# A nanobody against a Hibiscus MATH domain

Our starting design is a 122-residue nanobody set against the strands and loops of a MATH domain-containing protein from Hibiscus trionum. Every structure and binding effect here is computed; none is measured.

Target: MQKPLICISNCKCLEIYILVCIDTEVLVRRFYKMKTKWGFSQFLSQKTFNNAANGYLVDDCCIFGAEVFVIQRPLKLEKSVLKKPSGGTITWKMDNFSKFDQEFCKSPVVSIDGIKWYLSAYPKGDVSSKDTHLSVFLELLEPITLLPNFEVYVKCKLRLRNQINFNHLEKIVENRFTSTSTDWGFTRFVALEDVYDSSKGYMLKDSLTVEAEFILISKTE

Starting nanobody: QVQLVESGGGLVQPGGSLRLSCAASGFSIIYYAMGWYRQAPGKQRELVARFGRNGEIVYADSVKGRFTISGDNAKNTVYLQMNSLKPEDTAVYYCNANGYDPDNDETKLEYWGQGTQVTVSS

Computed backbone of the complex, before any changes:
Amino acid sequence: MQKPLICISNCKCLEIYILVCIDTEVLVRRFYKMKTKWGFSQFLSQKTFNNAANGYLVDDCCIFGAEVFVIQRPLKLEKSVLKKPSGGTITWKMDNFSKFDQEFCKSPVVSIDGIKWYLSAYPKGDVSSKDTHLSVFLELLEPITLLPNFEVYVKCKLRLRNQINFNHLEKIVENRFTSTSTDWGFTRFVALEDVYDSSKGYMLKDSLTVEAEFILISKTE
Amino acid sequence: QVQLVESGGGLVQPGGSLRLSCAASGFSIIYYAMGWYRQAPGKQRELVARFGRNGEIVYADSVKGRFTISGDNAKNTVYLQMNSLKPEDTAVYYCNANGYDPDNDETKLEYWGQGTQVTVSS
Repeated sequence: MQKPLICISNCKCLEIYILVCIDTEVLVRRFYKMKTKWGFSQFLSQKTFNNAANGYLVDDCCIFGAEVFVIQRPLKLEKSVLKKPSGGTITWKMDNFSKFDQEFCKSPVVSIDGIKWYLSAYPKGDVSSKDTHLSVFLELLEPITLLPNFEVYVKCKLRLRNQINFNHLEKIVENRFTSTSTDWGFTRFVALEDVYDSSKGYMLKDSLTVEAEFILISKTE
Repeated sequence: QVQLVESGGGLVQPGGSLRLSCAASGFSIIYYAMGWYRQAPGKQRELVARFGRNGEIVYADSVKGRFTISGDNAKNTVYLQMNSLKPEDTAVYYCNANGYDPDNDETKLEYWGQGTQVTVSS
């Protein structure tokens, strides 16, 4: 059993739902209801920890963690549940990469946490990175973007696999997907000079492997 | 200075047509997702039609077959052709641009126009 980790950030709203993660693998969550308590300083006290530690042990496992959402609209009653998505990786093998003639391509659609996603790539760069970089983006599939008020917060690792030495290129996407921002990614994900350099190890047999590993996802209710 | 200026709104009878224009200045529309959004009184803003940065076009189900989004890159202008208008299309229509900051590809830049009123009276 590892020592507990408590991570507290700025709490500026009167209606905050605090997620308490009890797991090195984020398997159990608890919500603390903020009422008339002066509670912010007290939920960090040893009293809370010691009471909760004996009640938080399940099968000899006790894991502490906390993530706080800053509520930006205090007059809105929004409830978000932060969770680690199950099986949350898109893996996309791009064969015949050098022979692709279209401006962009799309991965197969993958459903993660009830939301349909895909990756898009511009093998010769999008307009802003044309002929210099491979551009890669995580995309929401169309129907969910039509919902009014739709928002989903995502922390996702975009990866270009190194097929030789396994030192993969990884970049973090951490943002909200909305009806106006239906994609997040990098116009300059990796330089095409590096993609085509056989000593770098990204391309093997004219094939690249791009992945999106979902780390956190939060839906607006 | 970045600007999006909508025009072409007005009063129209059911079954009529209007063409909205969104003239952009201070940036090129080819680098941005461009879209039309609308908000009726007391309702939330909703997507109407969107040109994605990848060139794909999305329409709200309520306007498919009646509305057409298009662009003129030379005039740096996006259009919304609205046919077979219905009273439920009454709203303020906003133009939106969303694209990546050319100096920081981890950051998006988003711009809204002031809106243009469309009224379909029965």

Numbering runs sequentially along each chain, without an antibody scheme. The binder's CDR3 lies along target residues T180 to R188, its CDR2 meets a mixed charged and aromatic patch, and its CDR1 rests on target V127. Each mutant is built from, and compared with, the best design so far: the incumbent.

## CDR2 and the base of CDR3

R50 hydrogen-bonds to target T182, and E110 to target T180. Does R50W+E110D affect binding? It seems to: predicted binding weakens greatly. No reliable pose emerges, so contacts cannot tell us why.

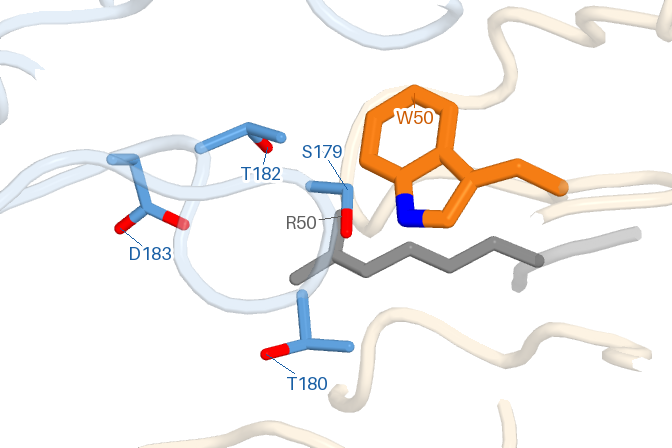
R50W near target S179, T180, T182 and D183, with the old side chain gray, the new one orange and target residues blue. The close-ups each come from a single predicted structure, whose polar contacts are dashed; the text follows the consensus of the predictions, so the two can differ.

R53 forms salt bridges with target D126 and D183, N96 rests on target T180, and P102 grazes target R188. Is R53S+N96Y+P102M enhancing, neutral or detrimental? Detrimental, by prediction. S53 and M102 make backbone hydrogen bonds to target Y122 and R188, respectively, but the salt bridges vanish. Leaving those aspartates without the arginine is a plausible cost.

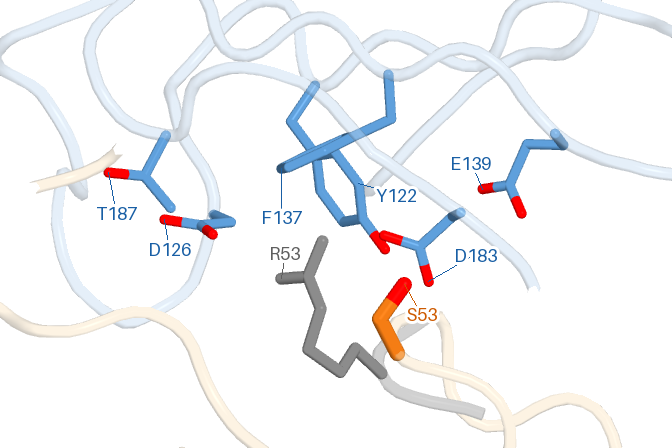
R53S near target Y122, D126, F137 and D183.

R50 bonds to target T182, D105 bonds to the backbone of target R188, and E106 leans on target F186. Does R50L+D105Y+E106L compromise binding? Yes, severely, in the model. The pose is too uncertain to interpret, though trading charged groups for hydrophobic ones may strand their polar partners.

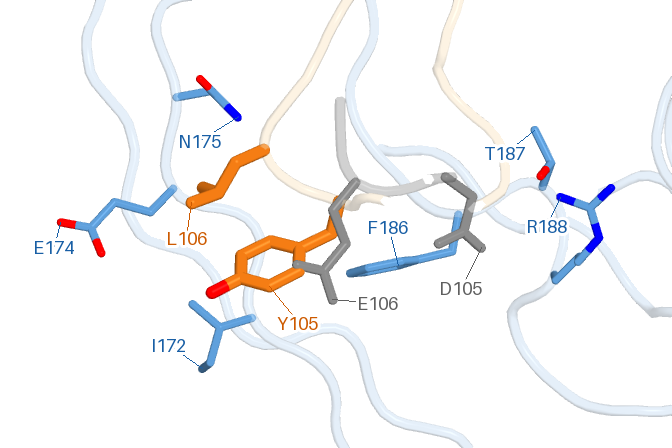
D105Y+E106L, laid onto the incumbent's pose, near target F186, T187 and R188.

V58 touches target E142, while N96 and E110 meet target T180. What consequence does V58K+N96Y+E110Q have? Predicted binding becomes weaker. Each new residue keeps its predecessor's partner, but K58 forms no salt bridge. R50 also loses hold of target T182, which may reflect a small local shift.

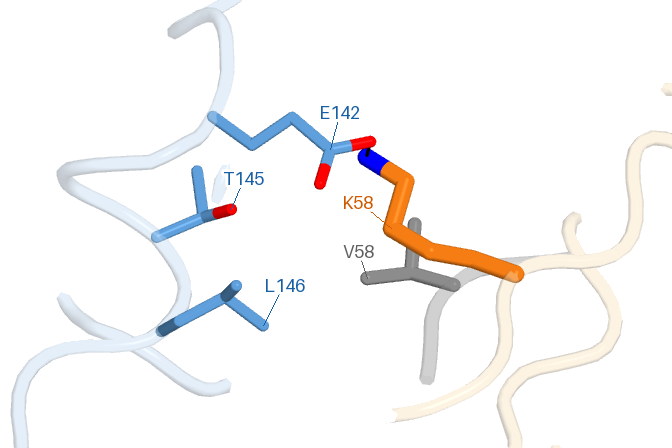
V58K near target E142, T145 and L146.

## The aromatic patch

N54 lies against target F104, N98 hydrogen-bonds to target T180 and S181, and E106 touches target F186. Does N54Y+N98G+E106D change binding? Apparently so: modelled binding falls sharply. Y54 gains hydrogen bonds to target S120 and E139, and D106 pairs with target K35. Yet G98 loses contact, E56 loses its salt bridge to target K106, and D105 its bond to target R188. These losses seem to outweigh the gains.

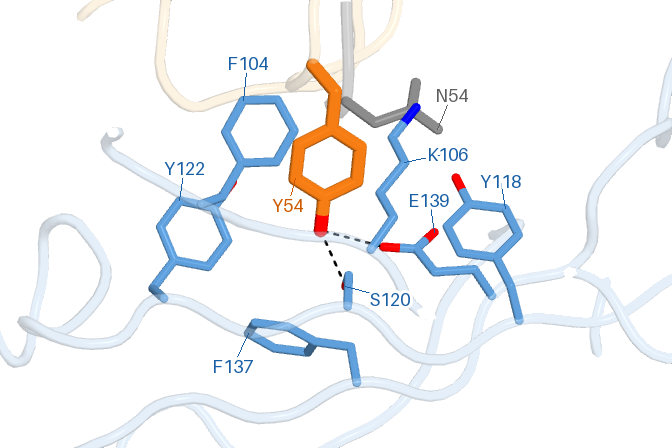
N54Y near target F104, K106, S120, Y122 and E139, with the old binder laid onto the new pose.

R50, N54 and D105 meet target T182, F104 and R188, respectively. How would you classify R50Y+N54P+D105S? As strongly detrimental to predicted affinity. Without a trustworthy pose we can only speculate, but proline restricts the backbone and might distort CDR2.

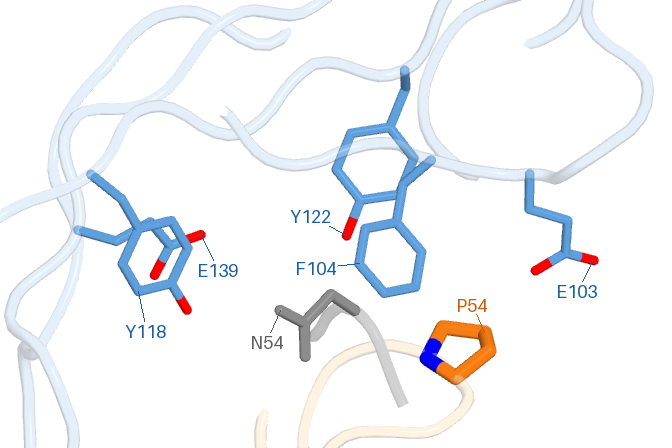
N54P, laid onto the incumbent's pose, near target F104, Y118 and Y122.

Y31 touches target V127, R53 pairs with target D126 and D183, and Y100 nestles among target F137, W184 and T187. Does Y31F+R53Y+Y100P compromise binding? Yes, the predicted loss is large. No dependable pose results. Removing both R53's charge and Y100's hydrogen-bonding aromatic side chain probably strips the center of the interface.

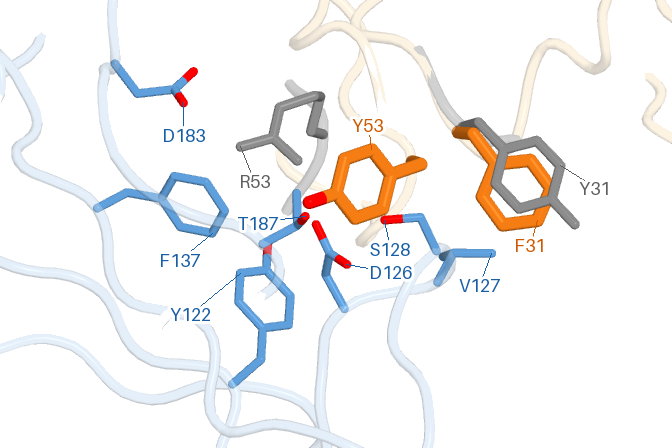
Y31F+R53Y, laid onto the incumbent's pose, near target D126, V127, F137 and D183.

## The flanks of CDR2 and CDR3

G52 has no stable partner, and E106 rests on target F186. What does G52R+E106G do? Predicted binding becomes stronger, and this mutant becomes the incumbent. R52 forms salt bridges with target E139 and E142 and hydrogen-bonds to target Y118 and the L140 backbone, while G106 only skims the surface. Charge pairing or relief from the glutamate could be responsible; we cannot separate them.

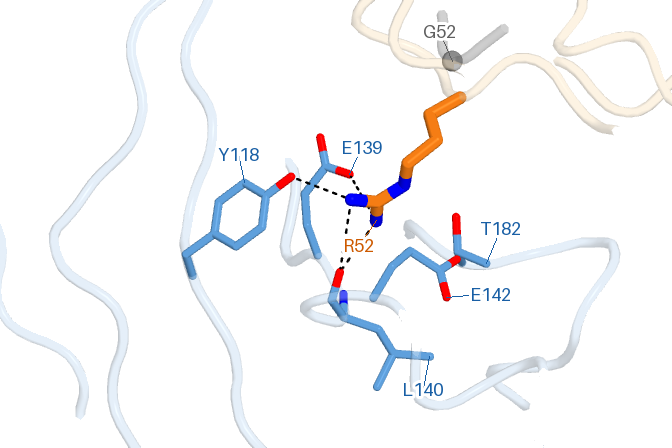
G52R near target Y118, E139, L140 and E142.

N96 touches target T180, and G106 brushes the target around F186. Does N96F+G106I affect binding? It seems to: computed binding weakens. F96 stays on target T180 and I106 settles on target F186, while R50 switches its hydrogen bond from target T182 to T145. The extra bulk may nudge the binder out of its preferred fit.

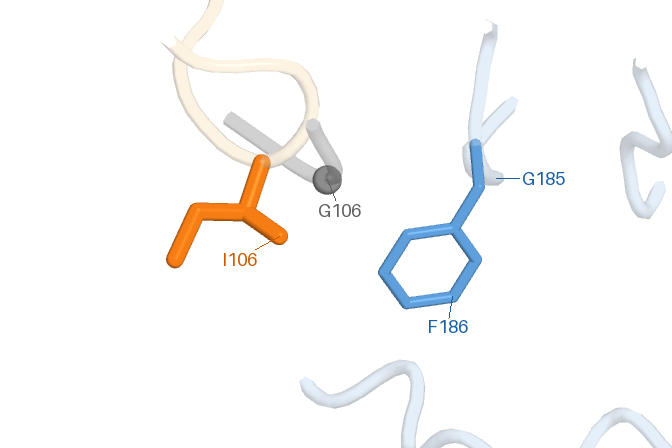
G106I near target G185 and F186.

Y59 grazes target L146, with N96 and G106 placed as before. Is Y59A+N96Y+G106K enhancing, neutral or detrimental? About neutral, by prediction, so the incumbent stays. Y96 bonds to the backbone of target T180, and the binder's K106 touches target F186. These gains may offset hydrogen bonds lost by N98 and E110.

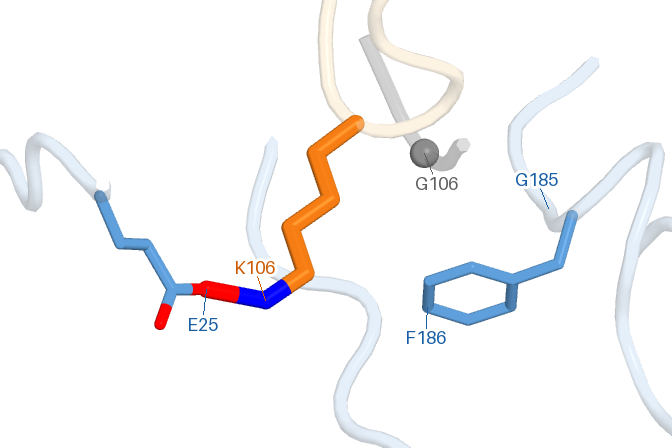
G106K near target E25, G185 and F186.

## The acidic patch

R53 bridges target D126 and D183, N54 touches target F104, and D105 grips target F186 to R188. Does R53I+N54R+D105E compromise binding? Yes, according to the model. R54 pairs with target E139 and D183, but I53 makes little contact, and E105 lacks the aspartate's salt bridge to target R188. An arginine next door apparently cannot cover these combined losses.

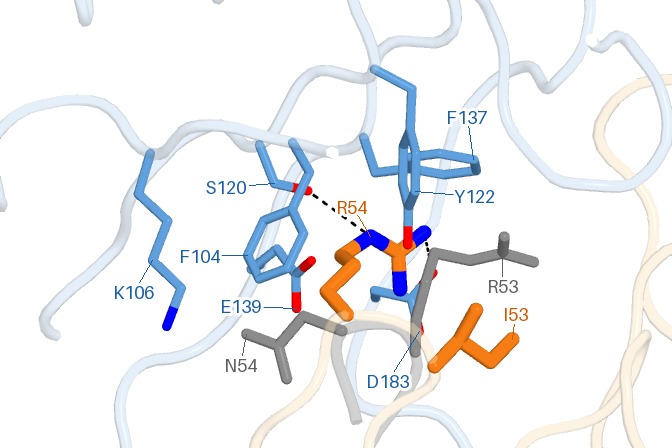
R53I+N54R near target F104, Y122, E139 and D183.

R53 and K108 both form salt bridges with target D183, while L109 has no lasting contact. What follows from R53H+K108N+L109N? Predicted binding becomes much weaker. H53 still meets target D126 and F137, and N108 touches target W184, but both salt bridges to target D183 are gone. That lost charge pairing is the likely cause.

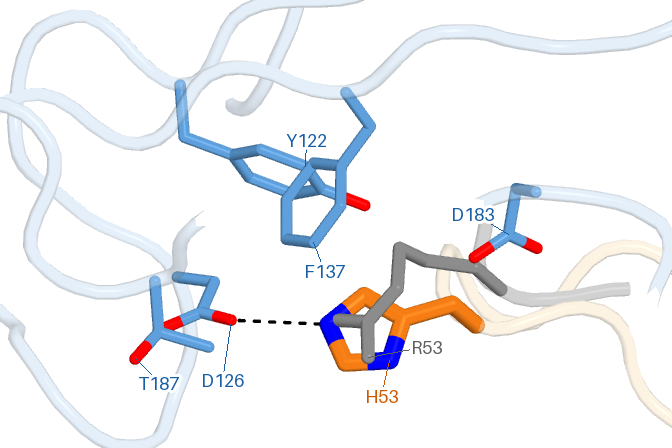
R53H near target D126, F137 and D183.

R52 pairs with target E139 and E142, and D103 brushes target R188. Does R52Y+D103N alter binding? It doesn't appear to: the prediction is about level, and the incumbent stays. Y52 hydrogen-bonds to target T145, and N103 has no steady partner. R52's salt bridges therefore look dispensable, however persuasive they seem in a structure.

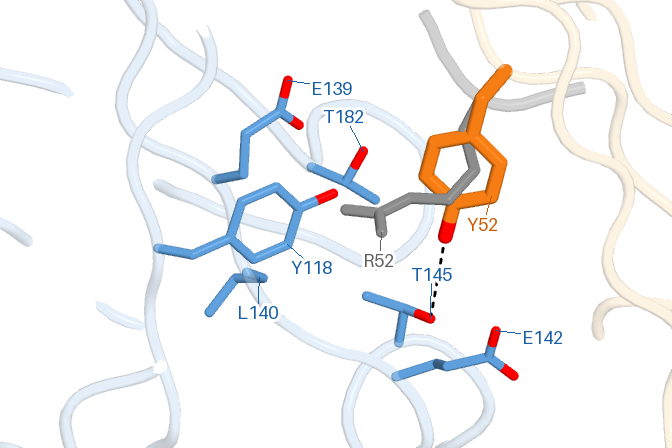
R52Y near target E139, E142 and T145.

Y31 covers target V127 and S128, R52 pairs with target E139 and E142, and V58 touches the latter. How would you classify Y31L+R52N+V58Y? As enhancing predicted affinity, so all three substitutions carry forward. L31 keeps target V127, N52 grazes target T182, and Y58 has no stable contact, which hardly explains the gain. It may be indirect, since Y100 gains a hydrogen bond to the backbone of target W184 and K108 one to target S181.

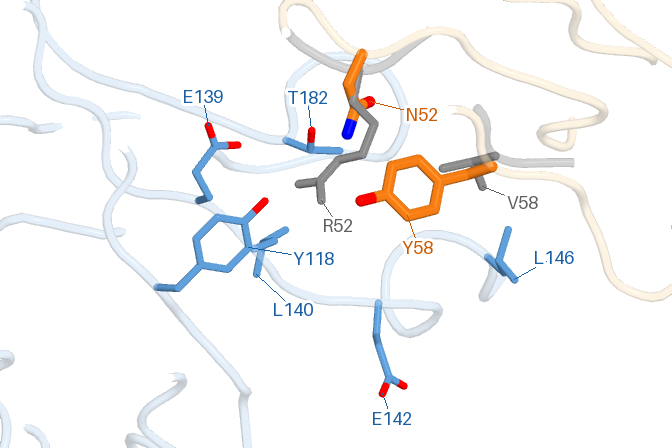
R52N+V58Y near target E139, E142, L146 and T182.

## Along the target's S179 to R188 segment

N96 rests on target T180, while K108 bonds to target S181 and D183 and lies against target W184. Does N96L+K108I compromise binding? Yes, heavily, in the prediction. L96 and I108 preserve the contacts with target T180 and W184, but isoleucine supplies neither the lysine's hydrogen bonds nor its salt bridge. Hydrophobic contact alone seems insufficient here.

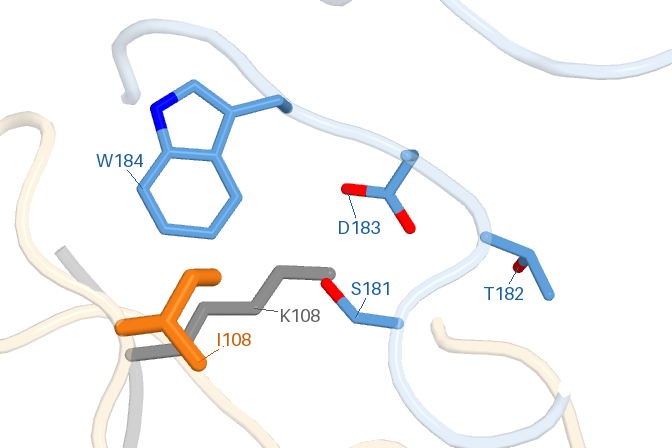
K108I near target S181, D183 and W184.

L31 touches target V127, while N52 and G106 lightly meet target T182 and F186. What consequence does L31Y+N52A+G106T have? Modelled binding becomes weaker. Y31 keeps target V127, and A52 has no partner. T106 now leans on target F186 as D105 leaves it, and Y100 loses its bond to target W184. The branched threonine may disturb its CDR3 neighbors.

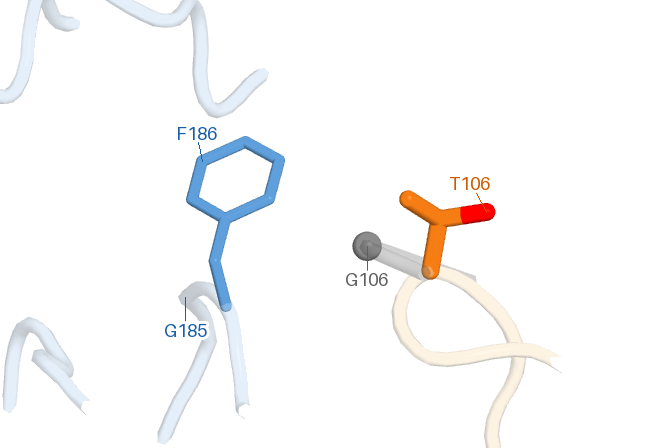
G106T near target G185 and F186.

R50 now only brushes target S179 and T182, and E110 hydrogen-bonds to target T180. Does R50P+E110G affect binding? It seems to: predicted binding drops steeply. P50 touches target I144, G110 loses contact, and L47 leaves target L146. Proline and glycine may unsettle the backbone supporting the binding loops.

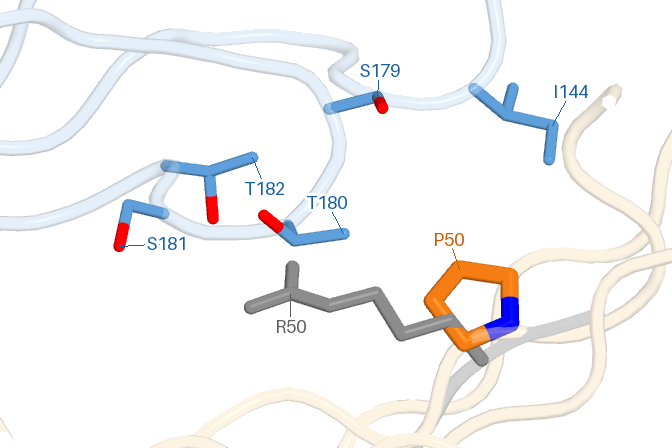
R50P near target I144, S179, T180 and T182.

## The interface as a whole

The best design carries Y31L+G52N+V58Y+E106G. It is predicted to bind far better than the start, with a confidently modelled interface.

Final nanobody: QVQLVESGGGLVQPGGSLRLSCAASGFSIILYAMGWYRQAPGKQRELVARFNRNGEIYYADSVKGRFTISGDNAKNTVYLQMNSLKPEDTAVYYCNANGYDPDNDGTKLEYWGQGTQVTVSS

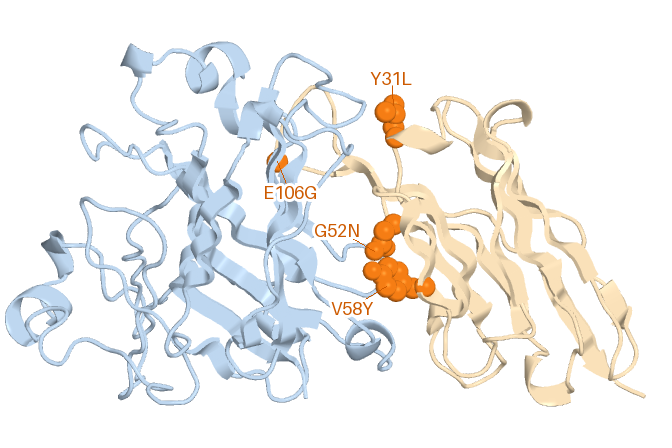
The final complex, with the target pale blue, the binder pale orange and side chains that differ from the start as orange spheres.

What does this target want? The predictions favor positive side chains at binder positions 53 and 108, facing target D126 and D183, and tyrosine at 100, combining aromatic contact with hydrogen bonds. They also favor keeping polar N96, N98 and E110 around target T180, D105 beside target R188, and arginine at 50, whose replacement always accompanies a large predicted loss.

Binder positions 31, 52 and 58 appear more permissive. Glycine is favored at 106, although lysine is tolerated in one combination. Because every mutant combines substitutions, these assignments remain inferences. The predictions argue against removing the central charges, introducing proline at 50, 54 or 100, and adding hydrophobic bulk at the expense of the polar contacts along CDR3.